Student: The target is the ArdC-like ssDNA-binding domain-containing protein from Aliarcobacter butzleri; the sequence may be one domain of it.
Target sequence: MANVVELYLEAVEETVKGISVKGVNKPINGESSREYKGLNSLILFNAIAQNKFDSNKFYSQASLNSEESAYEIKSGEKGIMLFSSKLVETGEVRTKKNSTETYRVQERKLSYYYVFNENQIQLRKGNVA
Starting binder: SEEMEKELEKLFEDDAYDGLEKLISEIKNKDLKTFLKELIDIFKEVSESLTPKQKKRLAKALATTFAKVIKIDKDQ

This is the structural model for those sequences.
């Protein structure tokens, strides 16, 4: 079973090796309009170039699978793997050196998720018509 | 060059972001400058969570690409 850190390192190696540095519209989350950052931005730049997408808007699989979504994923389309990084508490409490003060230990947890370009989705029947 | 790649790898491994930012300041192309800043951000995001071996692996990948971008900027 591949762990998420190994998947992340592999994604970095593949993404930076093949990236085009020509100007491309920055990828954005189509719901929030926020720009992707770091590795995710680079992954999506490459995906736009490789698949010749004409949109810079991406939507999470979770959002598209929601019953409230106006959109659905086109048959046969594959998601693009992105990464999430956040600090989580381990449950461990440590004492600062030479002090009685304590702190809660945190560690960085990586996870992955899938997004789809606007070109990979379509309106659900009956939602907007 | 190979010497530049080794210098860049050491800068990443040592978390020497001031040295990396200095190199970025010399980049003329705005899009390439932004791309290099993103490479630094990749390293910053996870470096503390990596083993020394994983950190070196990441540093090597980013340094190789960083060096390529510097050469591209100079050749334009």
Every structure and every outcome discussed here is a prediction model's reading of the interface, not a laboratory measurement.

Student: The first candidate carries T34I/E45D, both in the binder's helix 3. What happens to it?

Tutor: It is predicted to destabilize the complex relative to the parent, meaning the best design so far, which here is the starting binder. In the parent, T34 only grazes the target's K26, and I34 finds no lasting partner at all. E45 rests against the target's S85, and its backbone hydrogen-bonds to R108 on a neighbouring strand. With D45, the backbone bond goes to S85 instead, while the binder's S49 picks up a hydrogen bond to the backbone of R108. One possible reason is that I34 adds a greasy side chain with nothing on the target to cover it. The two mutations arrive together, though, so neither can be blamed alone. The parent stays.

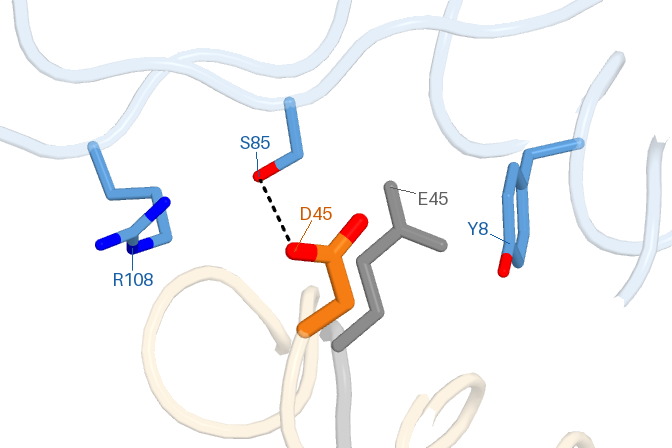
Close-up of E45D with the target's Y8, S85 and R108; the old side chain is gray, the new one orange and the target's residues blue. Here and below, any dashes link polar atoms that lie close in one sampled model; a bond that most other predictions lack is treated as absent in the text.

Student: Next, R57I/T65I puts two isoleucines on helix 4. R57 forms salt bridges with the target's E6 and E13 and also lies along L9, while T65 sits against V16. How does that pair do?

Tutor: It is strongly disfavored by the calculation. The model can no longer place either new side chain with confidence, so there are no reliable new contacts to compare. A likely factor is charge: isoleucine cannot pair with the acidic E6 and E13 as arginine does. How much of the drop belongs to T65I is unknown, because nothing separates the two. The parent is unchanged.

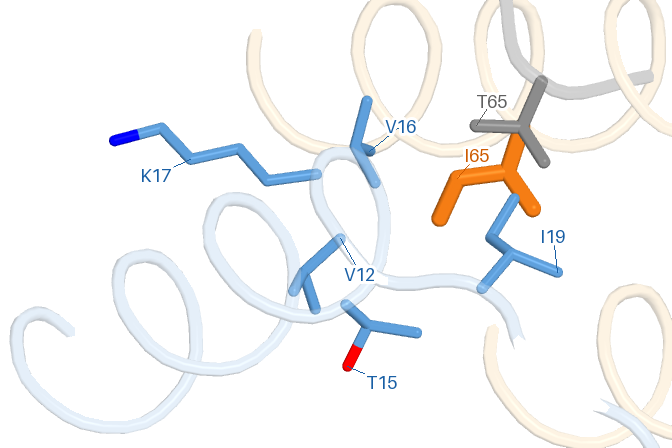
Close-up of T65I with the target's V12, T15, V16, K17 and I19.

Student: L62F is a single mutation, also on helix 4. The parent's L62 has only slight contact with the target's V12 and V16. Does a larger aromatic ring fill that space?

Tutor: No, the modelled interaction gets much weaker, and the position of F62 is itself uncertain. Since L62 touches the target so lightly, lost contacts cannot account for a drop this large. The bulk of the ring may simply be hard to fit at this position, but that is an inference. L62 stays.

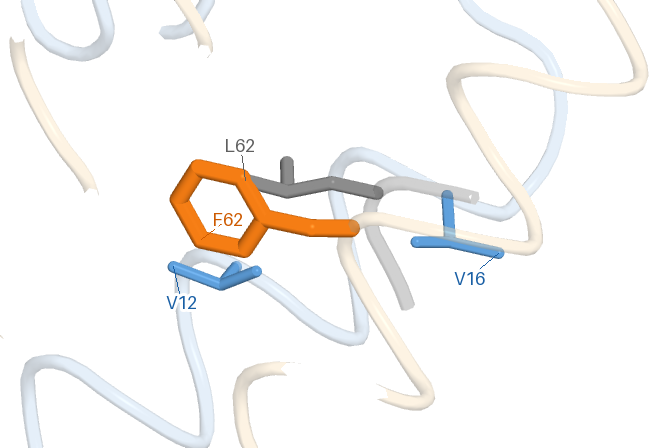
Close-up of L62F with the target's V12 and V16.

Student: Then V46I, in helix 3. V46 lies against the target's Y8 and L110. What does one extra carbon do there?

Tutor: Almost nothing: predicted binding is about level with the parent. I46 keeps both Y8 and L110, and the binder's V69 now reaches the target's I19. Both side chains are greasy and similar in shape, which probably explains the tie. A tie doesn't displace the parent, so V46 remains.

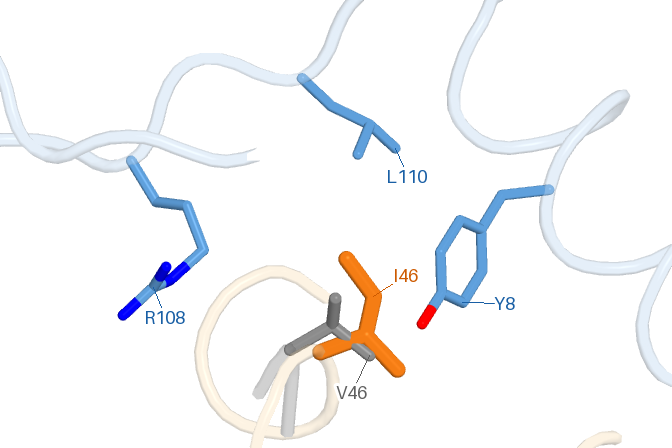
Close-up of V46I with the target's Y8, R108 and L110.

Student: S49I is next. S49 sits further along helix 3 and makes only light contact with the target's R108. What comes of replacing a small polar residue with a greasy one?

Tutor: This mutation is predicted to improve binding, and it becomes the new parent. I49 settles firmly against R108. Elsewhere, the binder's E38 gains a hydrogen bond to the backbone of the target's G38, and I42 gains a backbone hydrogen bond to Y8 as well as contact with V12. The E45 backbone bond to R108 is lost. The likely reason is size, as isoleucine offers R108 far more surface than serine does. Because this mutation is tested alone, the gain can be credited to it.

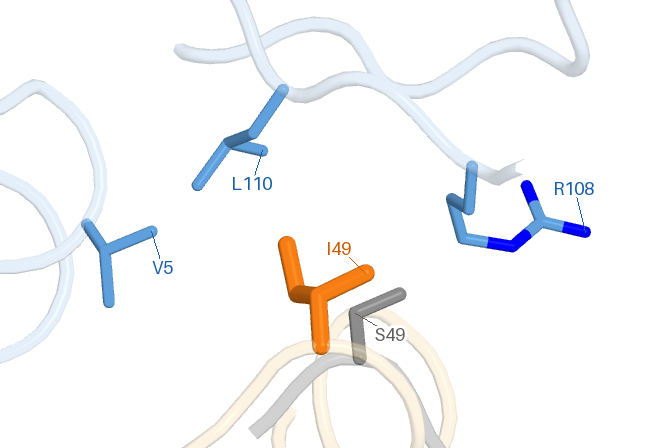
Close-up of S49I with the target's V5, R108 and L110.

Student: On that parent, I49L/R57T changes the new isoleucine to leucine and the helix 4 arginine to threonine. What is the result?

Tutor: The pair is predicted to impair binding. L49 does well by contacts, keeping R108 and adding L110. T57, however, has no steady partner, so the salt bridges to the target's E6 and E13 disappear along with the contact to L9. E45 gains a hydrogen bond to Y8 and L50 reaches L9, while V46 loses L110. Losing the positive charge opposite two acidic residues is a reasonable suspect, though the joint test can't prove it. I49 and R57 both stay.

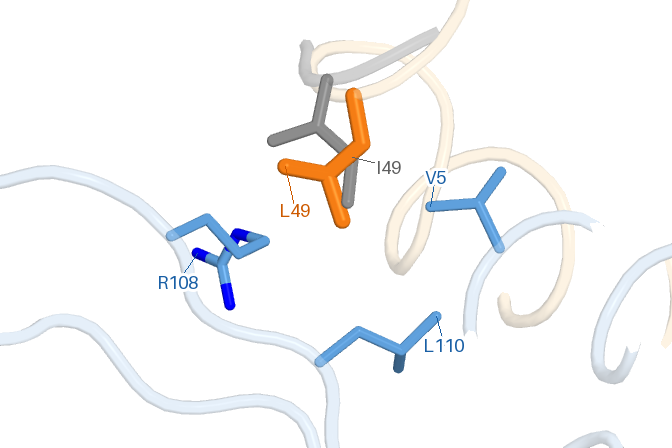
Close-up of I49L with the target's V5, R108 and L110.

Student: Q54N, near the start of helix 4, shortens a side chain that hydrogen-bonds to the target's E6 and rests on L9. Does the shorter amide cope?

Tutor: It copes, with predicted binding essentially unchanged. N54 stays against L9 but gives up the bond to E6, perhaps because it is shorter. Meanwhile E45, over on helix 3, gains a hydrogen bond to the target's Y8. One bond goes and another appears, in keeping with a tie. Q54 is retained.

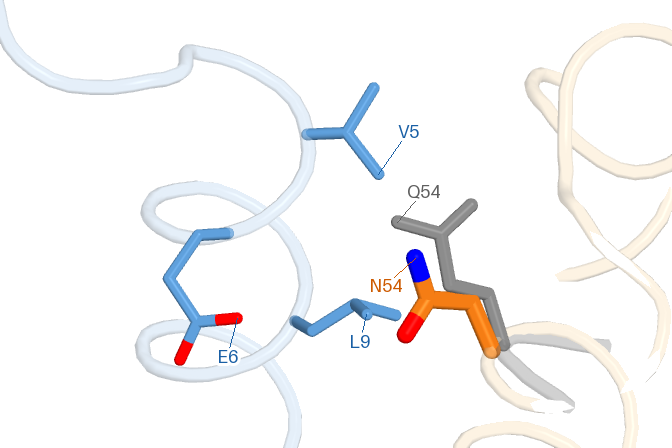
Close-up of Q54N with the target's V5, E6 and L9.

Student: E38A/E45D brings back E45D with a different partner. In the parent, E38 reaches the backbone of the target's G38, and E45 sits against S85. What now?

Tutor: The modelled interaction gets much stronger, and this candidate becomes the parent. A38 trades the hydrogen bond for close contact with the target's G38 and L42. D45 makes a backbone hydrogen bond to S85, and the binder's D41 now touches G38 too. A small, uncharged alanine probably suits the neighbourhood of a glycine and a leucine better than a charged glutamate does. Still, the gain belongs to the pair. E45D also appears in the disfavored T34I/E45D, so its value seems to depend on what surrounds it.

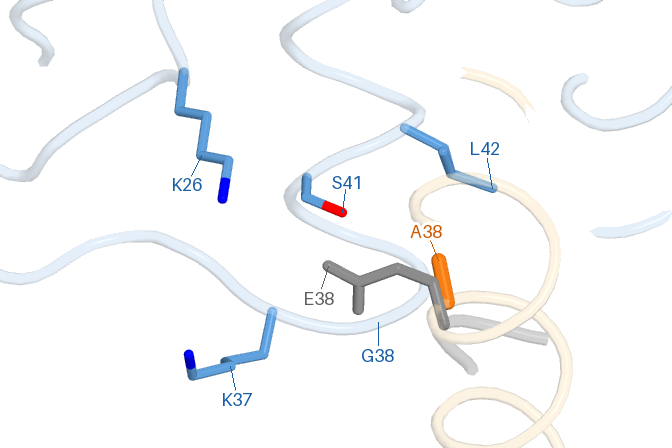
Close-up of E38A with the target's K26, K37, G38, S41 and L42.

Student: D31P/L39A changes two more helix 3 positions. D31 lies against the target's V21 and K22, while L39 just brushes V16 and L42. How does this one fare?

Tutor: It is predicted to destabilize the complex severely. P31 keeps V21 but loses K22, and A39 has no steady contact. D41 lets go of the target's G38, although T65 gains I19. Proline often disturbs a helix, and it also removes aspartate's negative charge from beside the positive K22, so it may well contribute. L39A could matter as well, and the pair leaves the shares unresolved. The parent keeps D31 and L39.

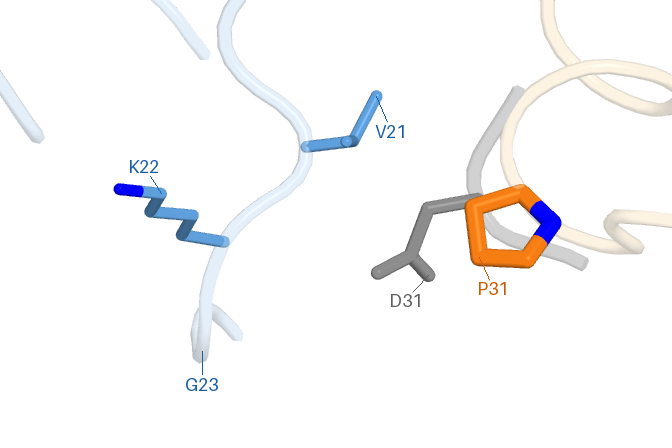
Close-up of D31P with the target's V21, K22 and G23.

Student: E48D keeps the charge but shortens the side chain. E48, in helix 3, forms a salt bridge with the target's R108. Is the length important?

Tutor: Apparently not, since the calculation puts it level with the parent. D48 holds both the salt bridge and the close contact with R108. Either acid supplies the negative charge that the arginine calls for, which probably explains the tie. E48 stays.

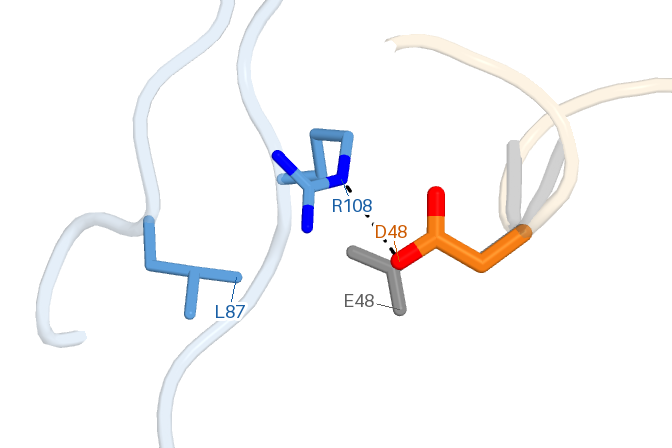
Close-up of E48D with the target's L87 and R108.

Student: V46L/V69I swaps greasy residues for greasy residues, one on each helix. V46 covers the target's Y8 and L110, and V69 covers I19. Is that as harmless as it sounds?

Tutor: Far from it: the pair is strongly disfavored. L46 still meets Y8 and L110, but I69 hardly reaches I19. A38 and D41 both lose the target's G38, and I42 loses its backbone bond to Y8. The one gain is closer contact between R57 and E13. Perhaps the altered side-chain shapes shift how the helices sit, but which mutation is responsible remains open. Both valines stay.

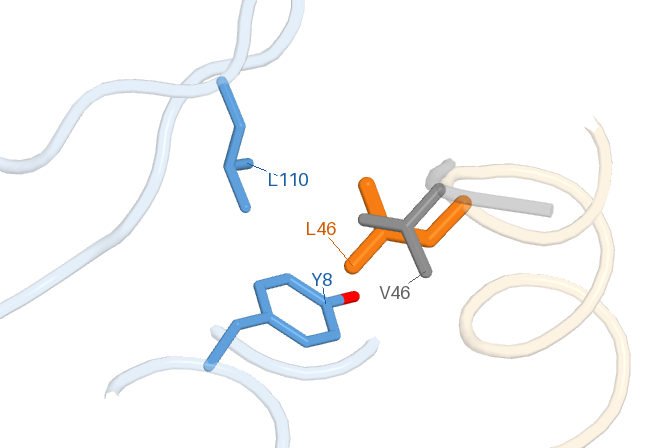
Close-up of V46L with the target's Y8 and L110.

Student: L39M/L62Q revisits two positions that have little contact with the target. L39 skims V16 and L42, and L62 skims V12. What does the calculation say?

Tutor: Predicted binding falls sharply. M39 keeps only a faint touch on L42, Q62 keeps its faint touch on V12, and D41 loses the target's G38. Those small changes don't explain so large a drop. Q62 does put a polar group where a greasy one was, which may count against it, but the two mutations can't be told apart here. Neither is carried forward.

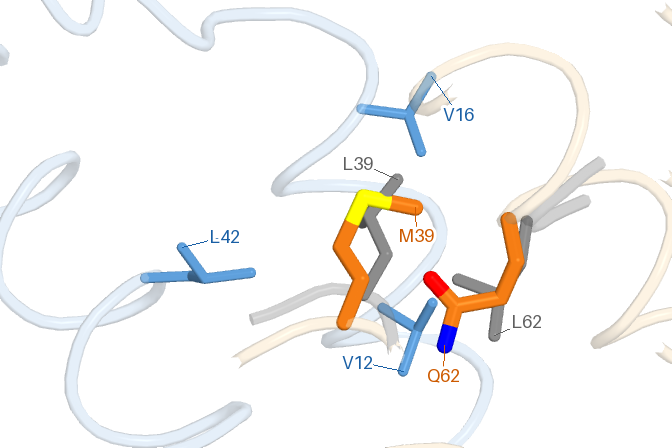
Close-up of L39M and L62Q with the target's V12, V16 and L42.

Student: L32I/V69F changes one residue near the start of helix 3 and one towards the end of helix 4. L32 lightly touches the target's I19, and V69 lies against it. Does this pair shift anything?

Tutor: Contacts move, yet the candidate comes out roughly equal to the parent. I32 lightly touches V21 instead of I19, and F69 covers both of them. Against that, D41 loses the target's G38. The larger aromatic ring probably accounts for the wider reach of F69, and the gain and loss may offset each other. The parent carries on with L32 and V69.

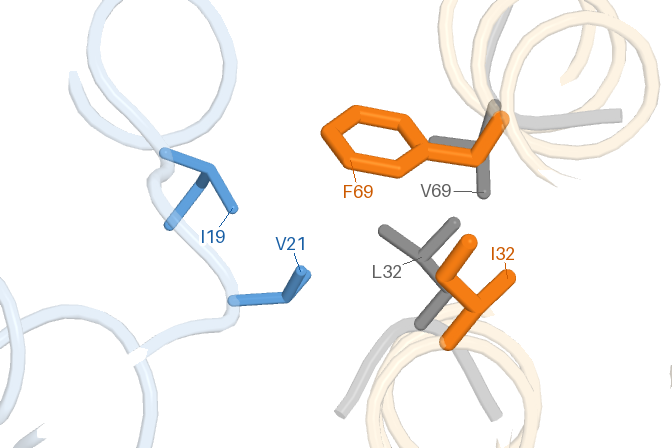
Close-up of V69F and L32I with the target's I19 and V21.

Student: A61V/T65K works along helix 4. A61 slightly touches the target's E13, and T65 rests on V16. Does a lysine belong there?

Tutor: In this pairing, it seems to: the candidate is predicted to stabilize the complex and becomes the parent. V61 makes firmer contact with E13. K65 keeps V16, adds I19, and hydrogen-bonds to the backbone of V16 and K17. Lysine has a long greasy stretch ending in a charged, hydrogen-bonding group, so it can plausibly serve both kinds of contact. How the benefit divides between the two mutations is not known.

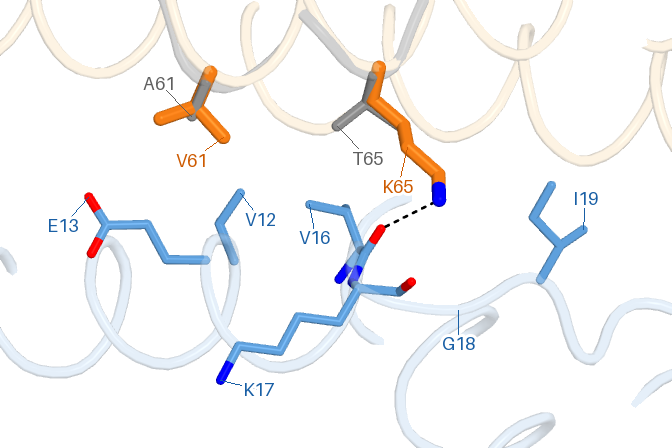
Close-up of T65K and A61V with the target's V12, E13, V16, K17, G18 and I19.

Student: R57N/V61F then removes the arginine that pairs with the target's E6 and E13, and enlarges the new valine beside E13. Which effect wins?

Tutor: Neither, as predicted binding stays about where it was. N57 has no steady contact, so the salt bridges and L9 are lost. F61 reaches V12, E13 and V16, and F35 also gains V16, while D45 gains S85. On the other side, I42 loses G38, L58 loses V12, and K65 loses its bond to the backbone of K17. The broad greasy surface of F61 may be making up for the lost charge pairing. R57 and V61 remain.

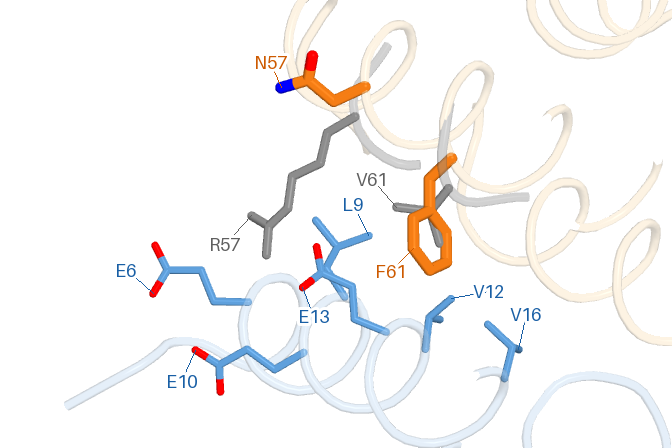
Close-up of V61F and R57N with the target's E6, L9, E10, V12, E13 and V16.

Student: L39S tests position 39 by itself. The parent's L39 barely meets the target's V16 and L42. Can serine stand in?

Tutor: Not according to the model, in which this single mutation is predicted to impair binding. S39 has no steady contact. Nearby, T34 loses V21 and F35 loses both I19 and V21, though D45 gains S85. Serine is smaller and polar, so it probably gives poorer greasy support here than leucine. The parent is kept.

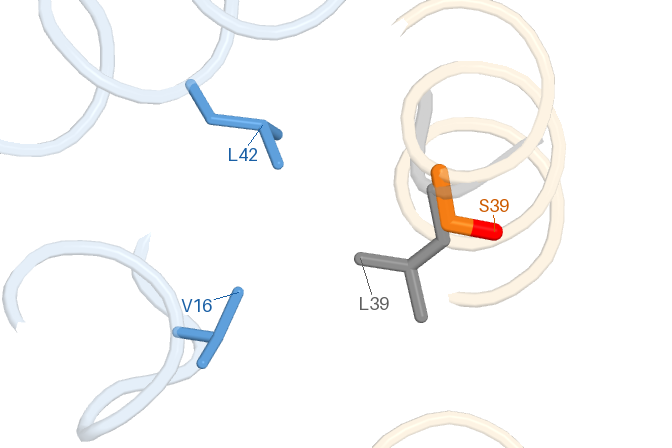
Close-up of L39S with the target's V16 and L42.

Student: So which design ends up on top?

Tutor: The parent that came from A61V/T65K. It differs from the starting binder by S49I, E38A, E45D, A61V and T65K, and it is predicted to bind far better than that start.
Final binder: SEEMEKELEKLFEDDAYDGLEKLISEIKNKDLKTFLKALIDIFKDVSEILTPKQKKRLAKVLATKFAKVIKIDKDQ

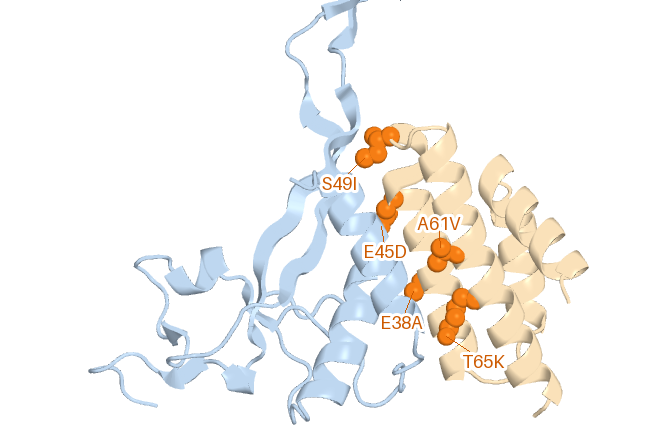
The whole final complex, with the target in pale blue, the binder in pale orange, and the side chains changed from the start (E38A, E45D, S49I, A61V and T65K) as orange spheres.

Student: What, then, does this target want from a binder?

Tutor: The predictions favor two helices with a greasy core and charges placed to match. On helix 3, F35 covers the target's I19, V21 and L42, I42 covers Y8, V12 and L39, and V46 covers Y8 and L110. On helix 4, L58 covers L9 and V12. F35, I42 and L58 are never mutated, so their importance is read from contacts alone. At 46, isoleucine does as well as valine, while leucine appears only in a strongly disfavored pair.

Around the target's R108, the model favors a greasy I49 beside an acid at 48, where glutamate and aspartate tie. Near G38 and L42, a small A38 looks suitable, though its evidence comes jointly with E45D. At 65, lysine does well alongside A61V, whereas isoleucine appears only in a failing pair with R57I.

R57 matches the acidic E6 and E13. Replacing it goes badly in two pairs but costs nothing overall alongside V61F, so it looks useful rather than indispensable.

As for what to avoid, the clearest warnings are L62F and L39S, each tested alone. Both leucines barely touch the target, so light contact is no licence to change a residue. Proline at 31 and isoleucine at 34 are also doubtful, but each is seen only in company.